# Designing a nanobody against the transcriptional repressor SdpR

The surface that this nanobody covered on the bacterial transcriptional repressor SdpR was built mainly from helices. It combined exposed leucines, isoleucines and alanines with charged and polar side chains. All structures and binding outcomes described here were computed predictions, and none was measured in an experiment.

Target sequence: MYFNEALGALADPTRRKILKLLSKRNLSAGEIGRHFDITAPSLSHHLSVLLMAGLVNQSRQGRSLIYSLKPGAIEMVANKLLAIIKEPNK

Starting nanobody: QVQLVESGGGLVQPGGSLRLSCAASGFTVSDYLMIWVRQAPGKGPEWIAYILLSISKVRDDSTKGRFTISRDNAKNTLYLQMTSLKPEDTALYYCARLDYESDSIDYRGPGTQVTVSS

Residues are numbered sequentially along each chain, without an antibody numbering scheme. In the starting model, the nanobody's CDR1 loop met target R16 and K20, CDR2 spanned target residues from L19 to L82, and CDR3 reached target L10, A11, L81 and I85. Each trial made a mutation in the best design so far, called the working design, and was judged against it.

## Trial 1: S30D

Against the starting design, the S30D variant won on predicted affinity. In CDR1, S30 had formed a hydrogen bond with target K20, and aspartate turned this into a salt bridge. Pairing the lysine with a full negative charge probably accounted for the gain. S30D was carried forward.

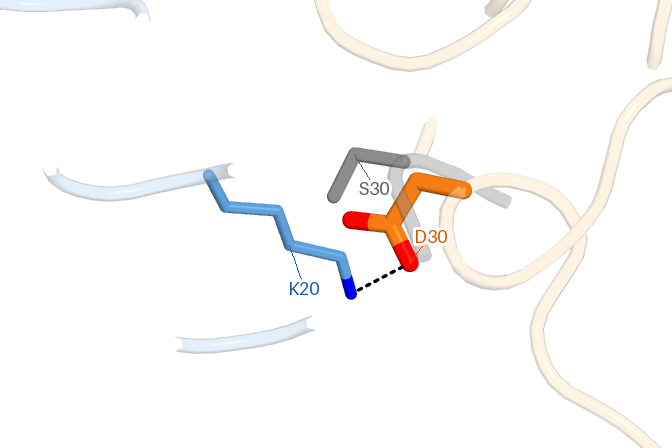
S30D beside target K20, with the old side chain in gray, the new one in orange and target residues in blue. The close-ups each come from a single predicted structure, whose polar contacts are dashed; some don't hold up in repeat predictions, and the text doesn't count them.

## Trial 2: I55Y

Predicted binding by the I55Y variant trailed far behind that of the working design. I55, in CDR2, had rested against target I74 and E75, whereas the tyrosine variant could not be placed with confidence. The long aromatic side chain may have been too bulky for this spot. I55 stayed.

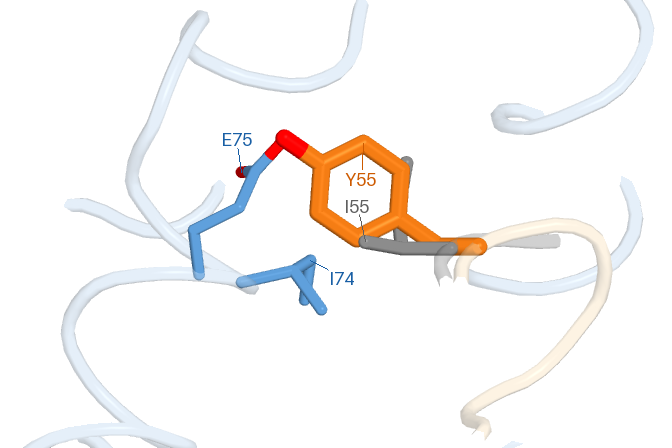
I55Y near target I74 and E75, with the variant laid onto the earlier design's pose.

## Trial 3: L52N

In the presence of L52N, modelled binding appeared greatly diminished. L52 of CDR2 had made a nonpolar contact with target I74, and no reliable complex emerged once it was replaced. Asparagine is close to leucine in size, so the likelier problem was a polar amide facing a side chain that offers no hydrogen bonds. The mutation was dropped.

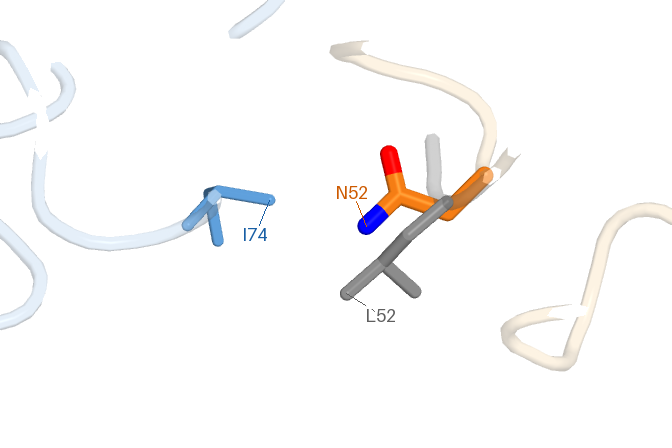
L52N superimposed on the earlier pose, next to target I74.

## Trial 4: Y50F

Y50F, applied to the working design, yielded a looser predicted binder. Both rings lay against target A78 and L82 from CDR2, so the contacts did not explain the loss. Y50 had hydrogen-bonded to target N79 in the starting model, hinting at a role for its hydroxyl, although that bond was absent from the working design's model at this stage. Y50 was retained.

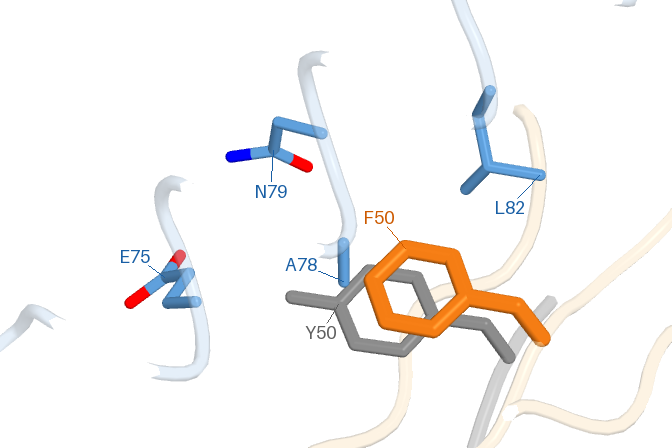
Y50F with target E75, A78, N79 and L82.

## Trial 5: S54F

Computed binding improved with S54F. The small CDR2 serine had only grazed target S23, while phenylalanine settled among target L19, K20, S23, L69 and I74. Its neighbors adjusted too: binder L52 gained target A78, and binder L53 exchanged target I74 for R16. The ring probably helped by burying a largely nonpolar patch that serine had left open. S54F joined the working design.

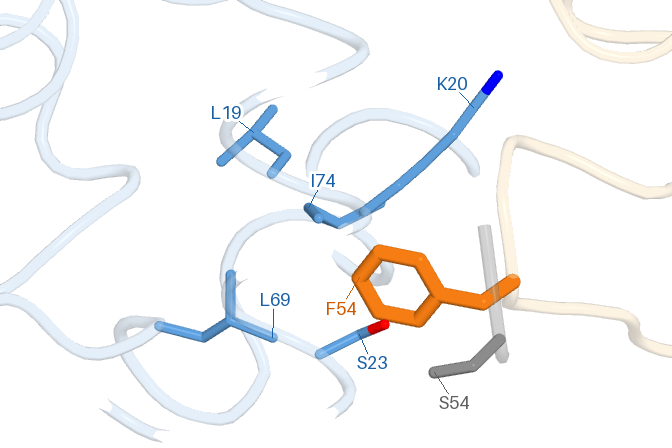
S54F among target L19, K20, S23, L69 and I74.

## Trial 6: Y100F

The model suggested that Y100F left affinity about where it was. In the working design, Y100 of CDR3 lay against target L10 and A11. Phenylalanine kept both contacts and added target L81. The hydroxyl therefore seemed dispensable here, in contrast to the one at binder position 50. With no clear gain, Y100 stayed.

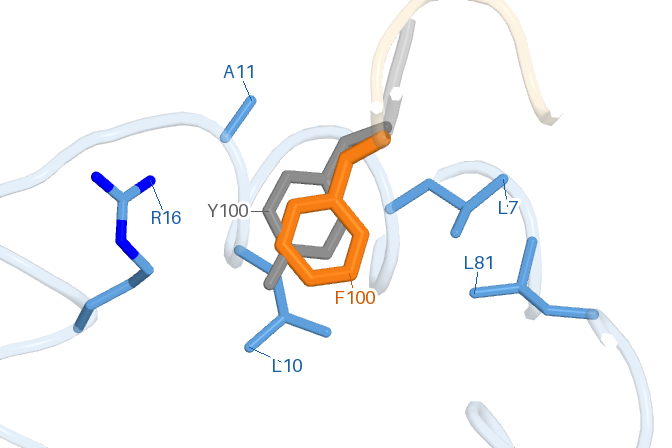
Y100F with target L7, L10, A11, R16 and L81.

## Trial 7: Y50V

Against the working design, the Y50V variant lost on predicted affinity. Y50 now contacted target A78 and L82 and hydrogen-bonded to N79, but valine reached only L82. A new contact between binder K57 and target N79 evidently did not compensate. Valine was probably too short to cover this stretch of helix, and it was not adopted.

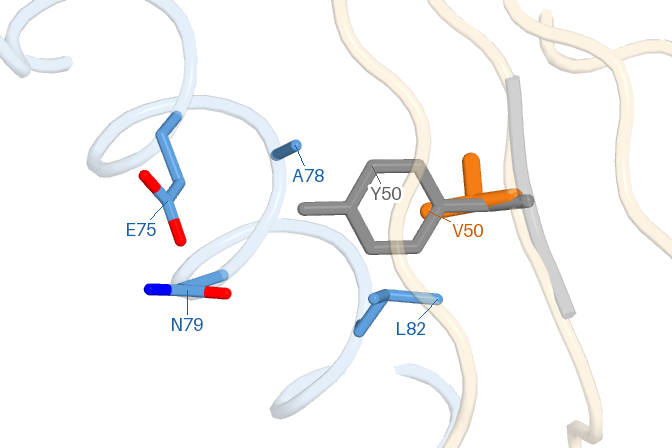
Y50V facing target E75, A78, N79 and L82.

## Trial 8: F54V

Modelled binding by the F54V variant fell short of that of the working design. Valine touched target S23 but gave up the ring's contacts with target L19, K20, L69 and I74. Nonpolar character alone seemed insufficient without the reach to span the patch. F54 was kept.

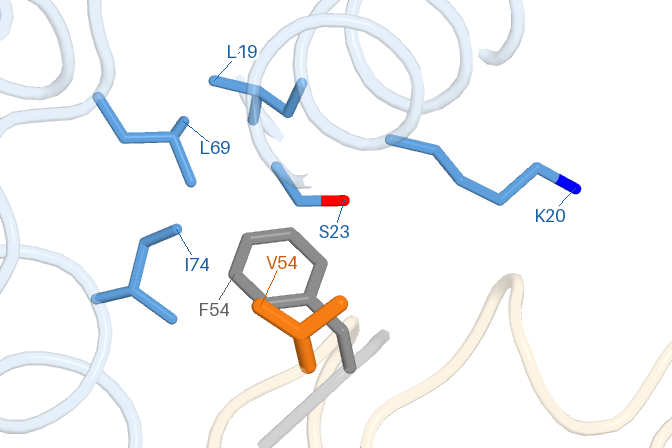
F54V with target L19, K20, S23, L69 and I74.

## Trial 9: Y50R

With Y50R present, predicted binding appeared sharply reduced. Tyrosine had engaged target A78, N79 and L82, while the arginine variant had no dependable placement from which to read contacts. Arginine can donate hydrogen bonds, but burying its charge beside alanine and leucine would plausibly cost more than those bonds repaid. The working design was unchanged.

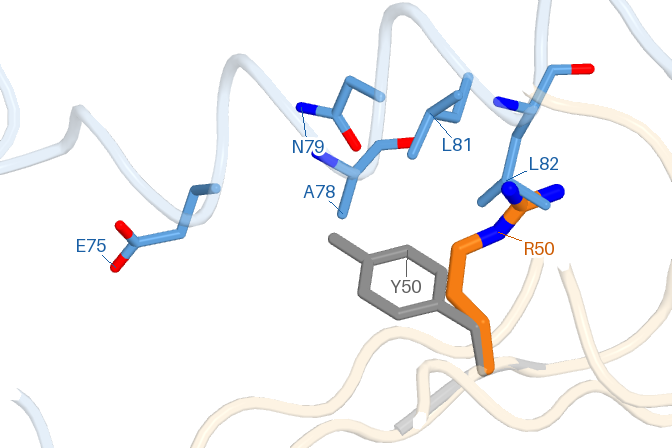
Y50R laid onto the earlier pose, near target E75, A78, N79, L81 and L82.

## Trial 10: Y100D

Introducing Y100D yielded a far looser binder in the prediction. The tyrosine's contacts with target L10 and A11 disappeared, and aspartate touched only target L7. A short, charged side chain covers little nonpolar surface and is costly to strip of water, which may explain the size of the loss. Y100 remained.

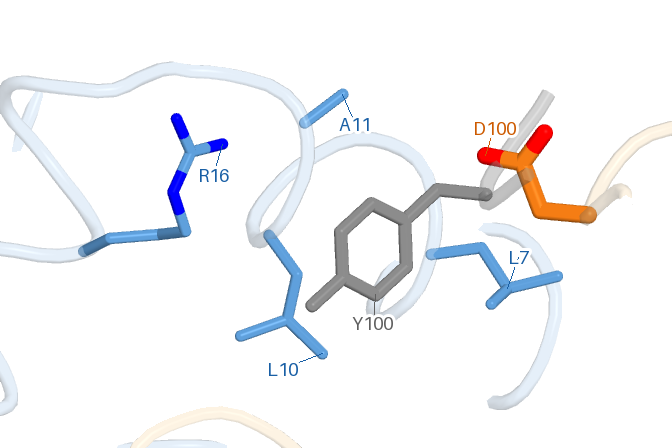
Y100D beside target L7, L10, A11 and R16.

## Trial 11: Y100L

Predicted binding held roughly steady with Y100L. Leucine kept the contact with target L10 but not A11, and binder L52 lost its contact with target A78. An aromatic ring thus seemed unnecessary at position 100, provided a suitable hydrophobic group took its place. The mutation was not carried forward.

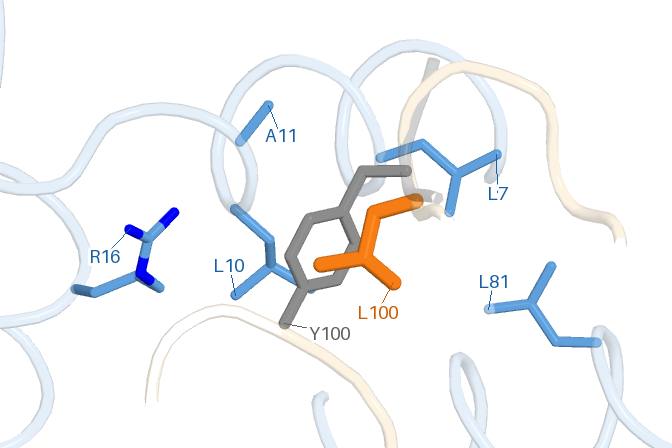
Y100L among target L7, L10, A11, R16 and L81.

## Trial 12: L33Y

The model suggested that L33Y left affinity much lower than before. L33 of CDR1 had sat against target L81, and the position of the tyrosine variant on the target was uncertain. Because this residue lay in the hydrophobic middle of the interface, a larger, rigid ring may have pushed the surfaces apart. L33 stayed.

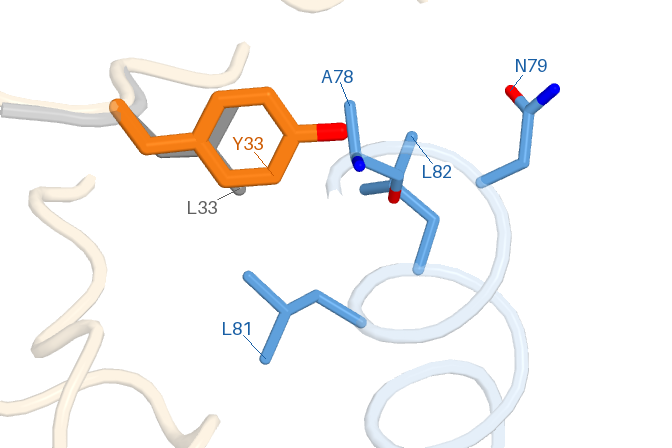
L33Y overlaid on the earlier pose, with target A78, N79, L81 and L82.

## Trial 13: F54K

The F54K variant lost to the working design on computed affinity. Lysine touched target S23 and hydrogen-bonded to its backbone, but abandoned target L19, K20, L69 and I74. Binder L52, L53 and Y100 also lost contact with target A78, R16 and A11, respectively. The new hydrogen bond was apparently a poor exchange for broad nonpolar burial, and F54 was retained.

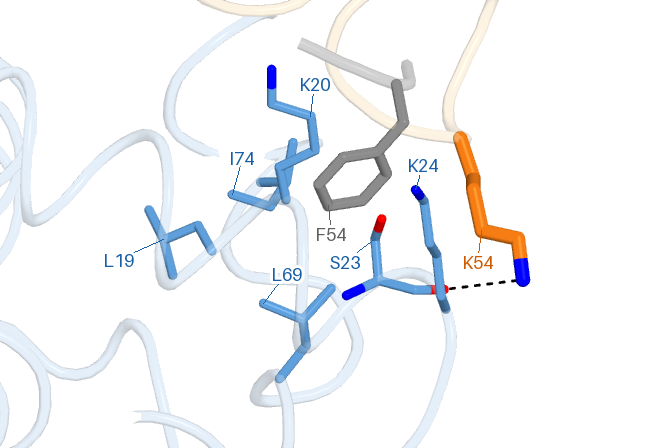
F54K with target L19, K20, S23, K24, L69 and I74.

## Trial 14: Y100I

Predicted binding by the Y100I variant trailed that of the working design. Isoleucine met target L7 and L10, where tyrosine had met L10 and A11. Since its isomer leucine had been tolerated, shape probably mattered: isoleucine branches next to the backbone, which restricts how it can fit. The contacts alone did not settle the cause. Y100 was kept.

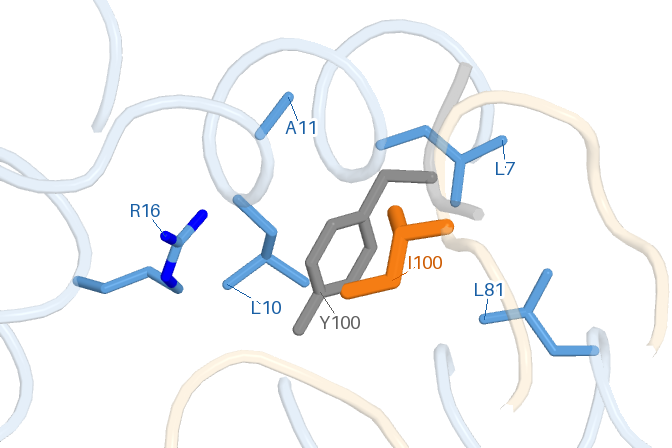
Y100I near target L7, L10, A11, R16 and L81.

## Trial 15: L98M

Modelled binding stayed about level with L98M. L98, in CDR3, had touched target L81 and I85, while methionine touched only L81. A flexible hydrophobic side chain seemed an adequate substitute despite the lost contact, but it offered no advantage and was not adopted.

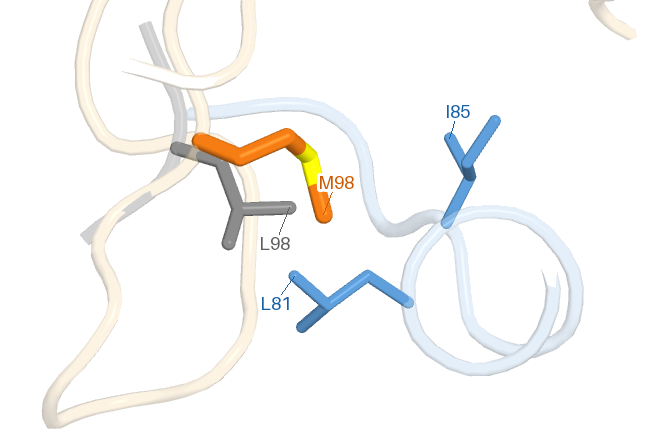
L98M facing target L81 and I85.

## Trial 16: Y100R

Under Y100R, computed binding appeared diminished. Like aspartate, arginine gave up target L10 and A11 and contacted L7. Both charges had now fared poorly here, consistent with a preference for nonpolar groups. Arginine's longer hydrocarbon stem may explain why it lost less than aspartate. Y100 again stayed.

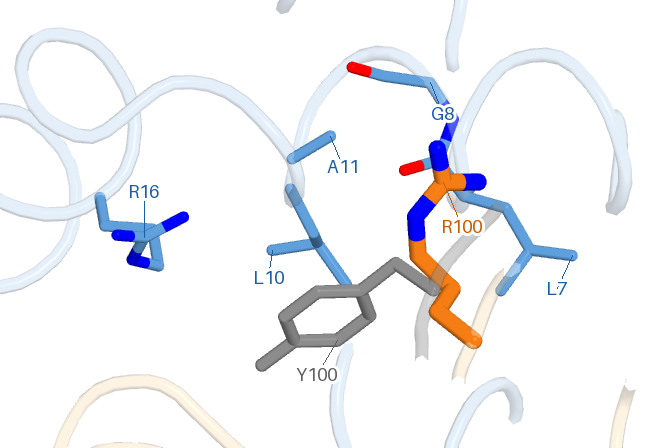
Y100R with target L7, G8, L10, A11 and R16.

## Trial 17: Y50K

Y50K, applied to the working design, produced a much looser predicted binder. Without the tyrosine that lay on target A78 and L82 and bonded to N79, the nanobody could not be positioned reliably. The result echoed arginine and suggested that positive charge here was more damaging than simply shortening the side chain. The mutation was discarded.

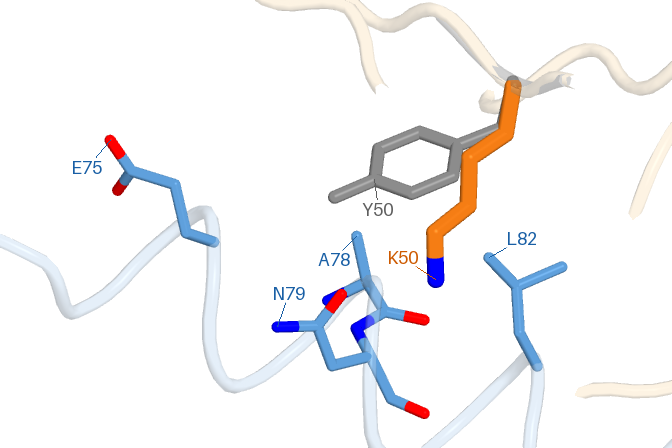
Y50K placed on the earlier pose, beside target E75, A78, N79 and L82.

## Trial 18: D103R

The model suggested that D103R left affinity higher than before. D103 of CDR3 had only brushed target F3, L7, L81, I84 and I85. Arginine hydrogen-bonded to target N4 and lay against L7 and L81. Its long stem and polar tip probably suited a place where nonpolar surface adjoined a hydrogen-bond partner. No salt bridge appeared, so the gain could not be assigned to charge pairing. D103R entered the working design.

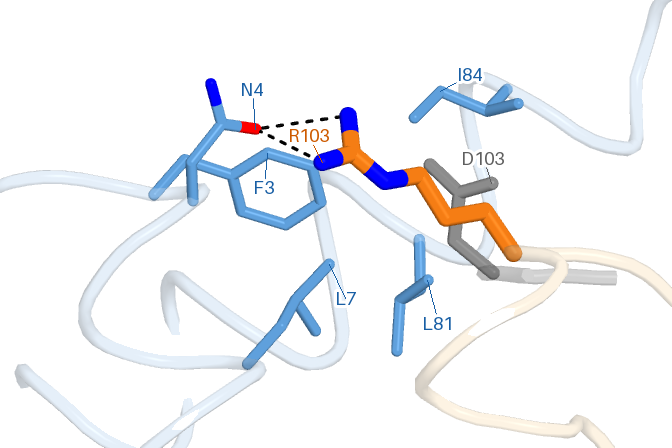
D103R among target F3, N4, L7, L81 and I84.

## Trial 19: L98V

Against the working design, the L98V variant won on predicted affinity. Valine kept leucine's contacts with target L81 and I85, so its own partners did not explain the gain. Elsewhere, binder L33 shifted from target A78 to L82, and binder Y100 gained target L7. The smaller side chain may have let its neighbors settle more closely. L98V was carried forward.

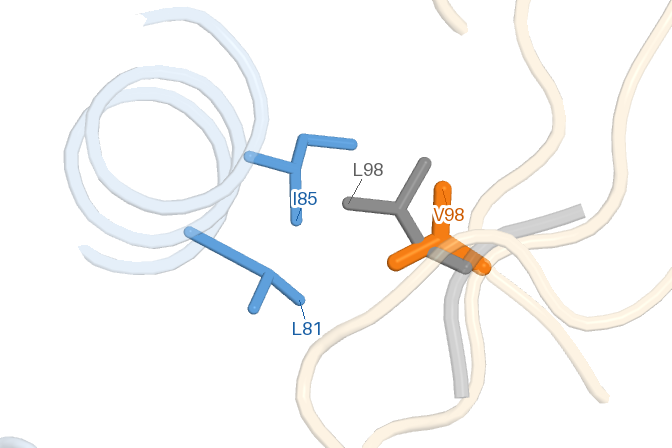
L98V beside target L81 and I85.

## The final design

The best design overall combined S30D, S54F, L98V and D103R. Its predicted binding was far better than that of the start, and its interface was modelled with confidence.

Final nanobody: QVQLVESGGGLVQPGGSLRLSCAASGFTVDDYLMIWVRQAPGKGPEWIAYILLFISKVRDDSTKGRFTISRDNAKNTLYLQMTSLKPEDTALYYCARVDYESRSIDYRGPGTQVTVSS

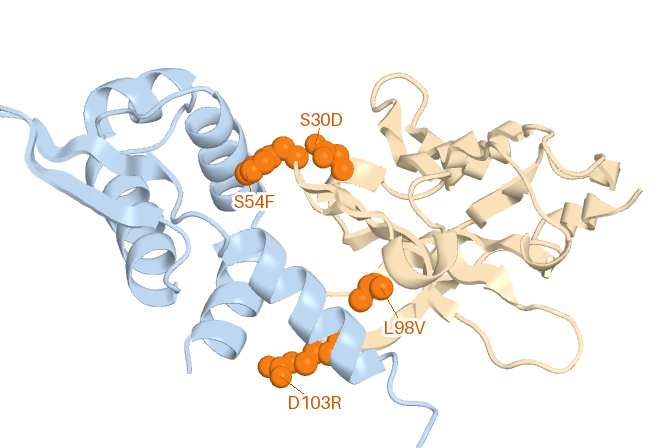
The whole final complex, with the target in pale blue, the binder in pale orange and the side chains that differ from the start as orange spheres.

## What SdpR wanted from a binder

The predictions favored a hydrophobic center over target I74, A78, L81, L82 and I85. Binder L33, L52, I55 and V98 supplied aliphatic side chains, with compact valine preferred at 98, and the untested I35, W47 and I105 added further contacts. Binder position 50 did best with tyrosine, which offered both a ring and a hydrogen bond to target N79. Position 54 favored phenylalanine, large enough to reach target L19, L69 and I74, while position 100 accepted tyrosine, phenylalanine or leucine against target L10.

Around that center, the predictions favored charged residues with specific partners: binder D30 for target K20, and binder R103 for target N4 and the nearby leucines. Binder D31, never varied, formed a salt bridge with target R16.

The binder changes most strongly disfavored were tyrosine at 33 or 55, asparagine at 52, positive charge at 50 and aspartate at 100. The predictions also argued against phenylalanine or valine at 50, valine or lysine at 54, and isoleucine or arginine at 100.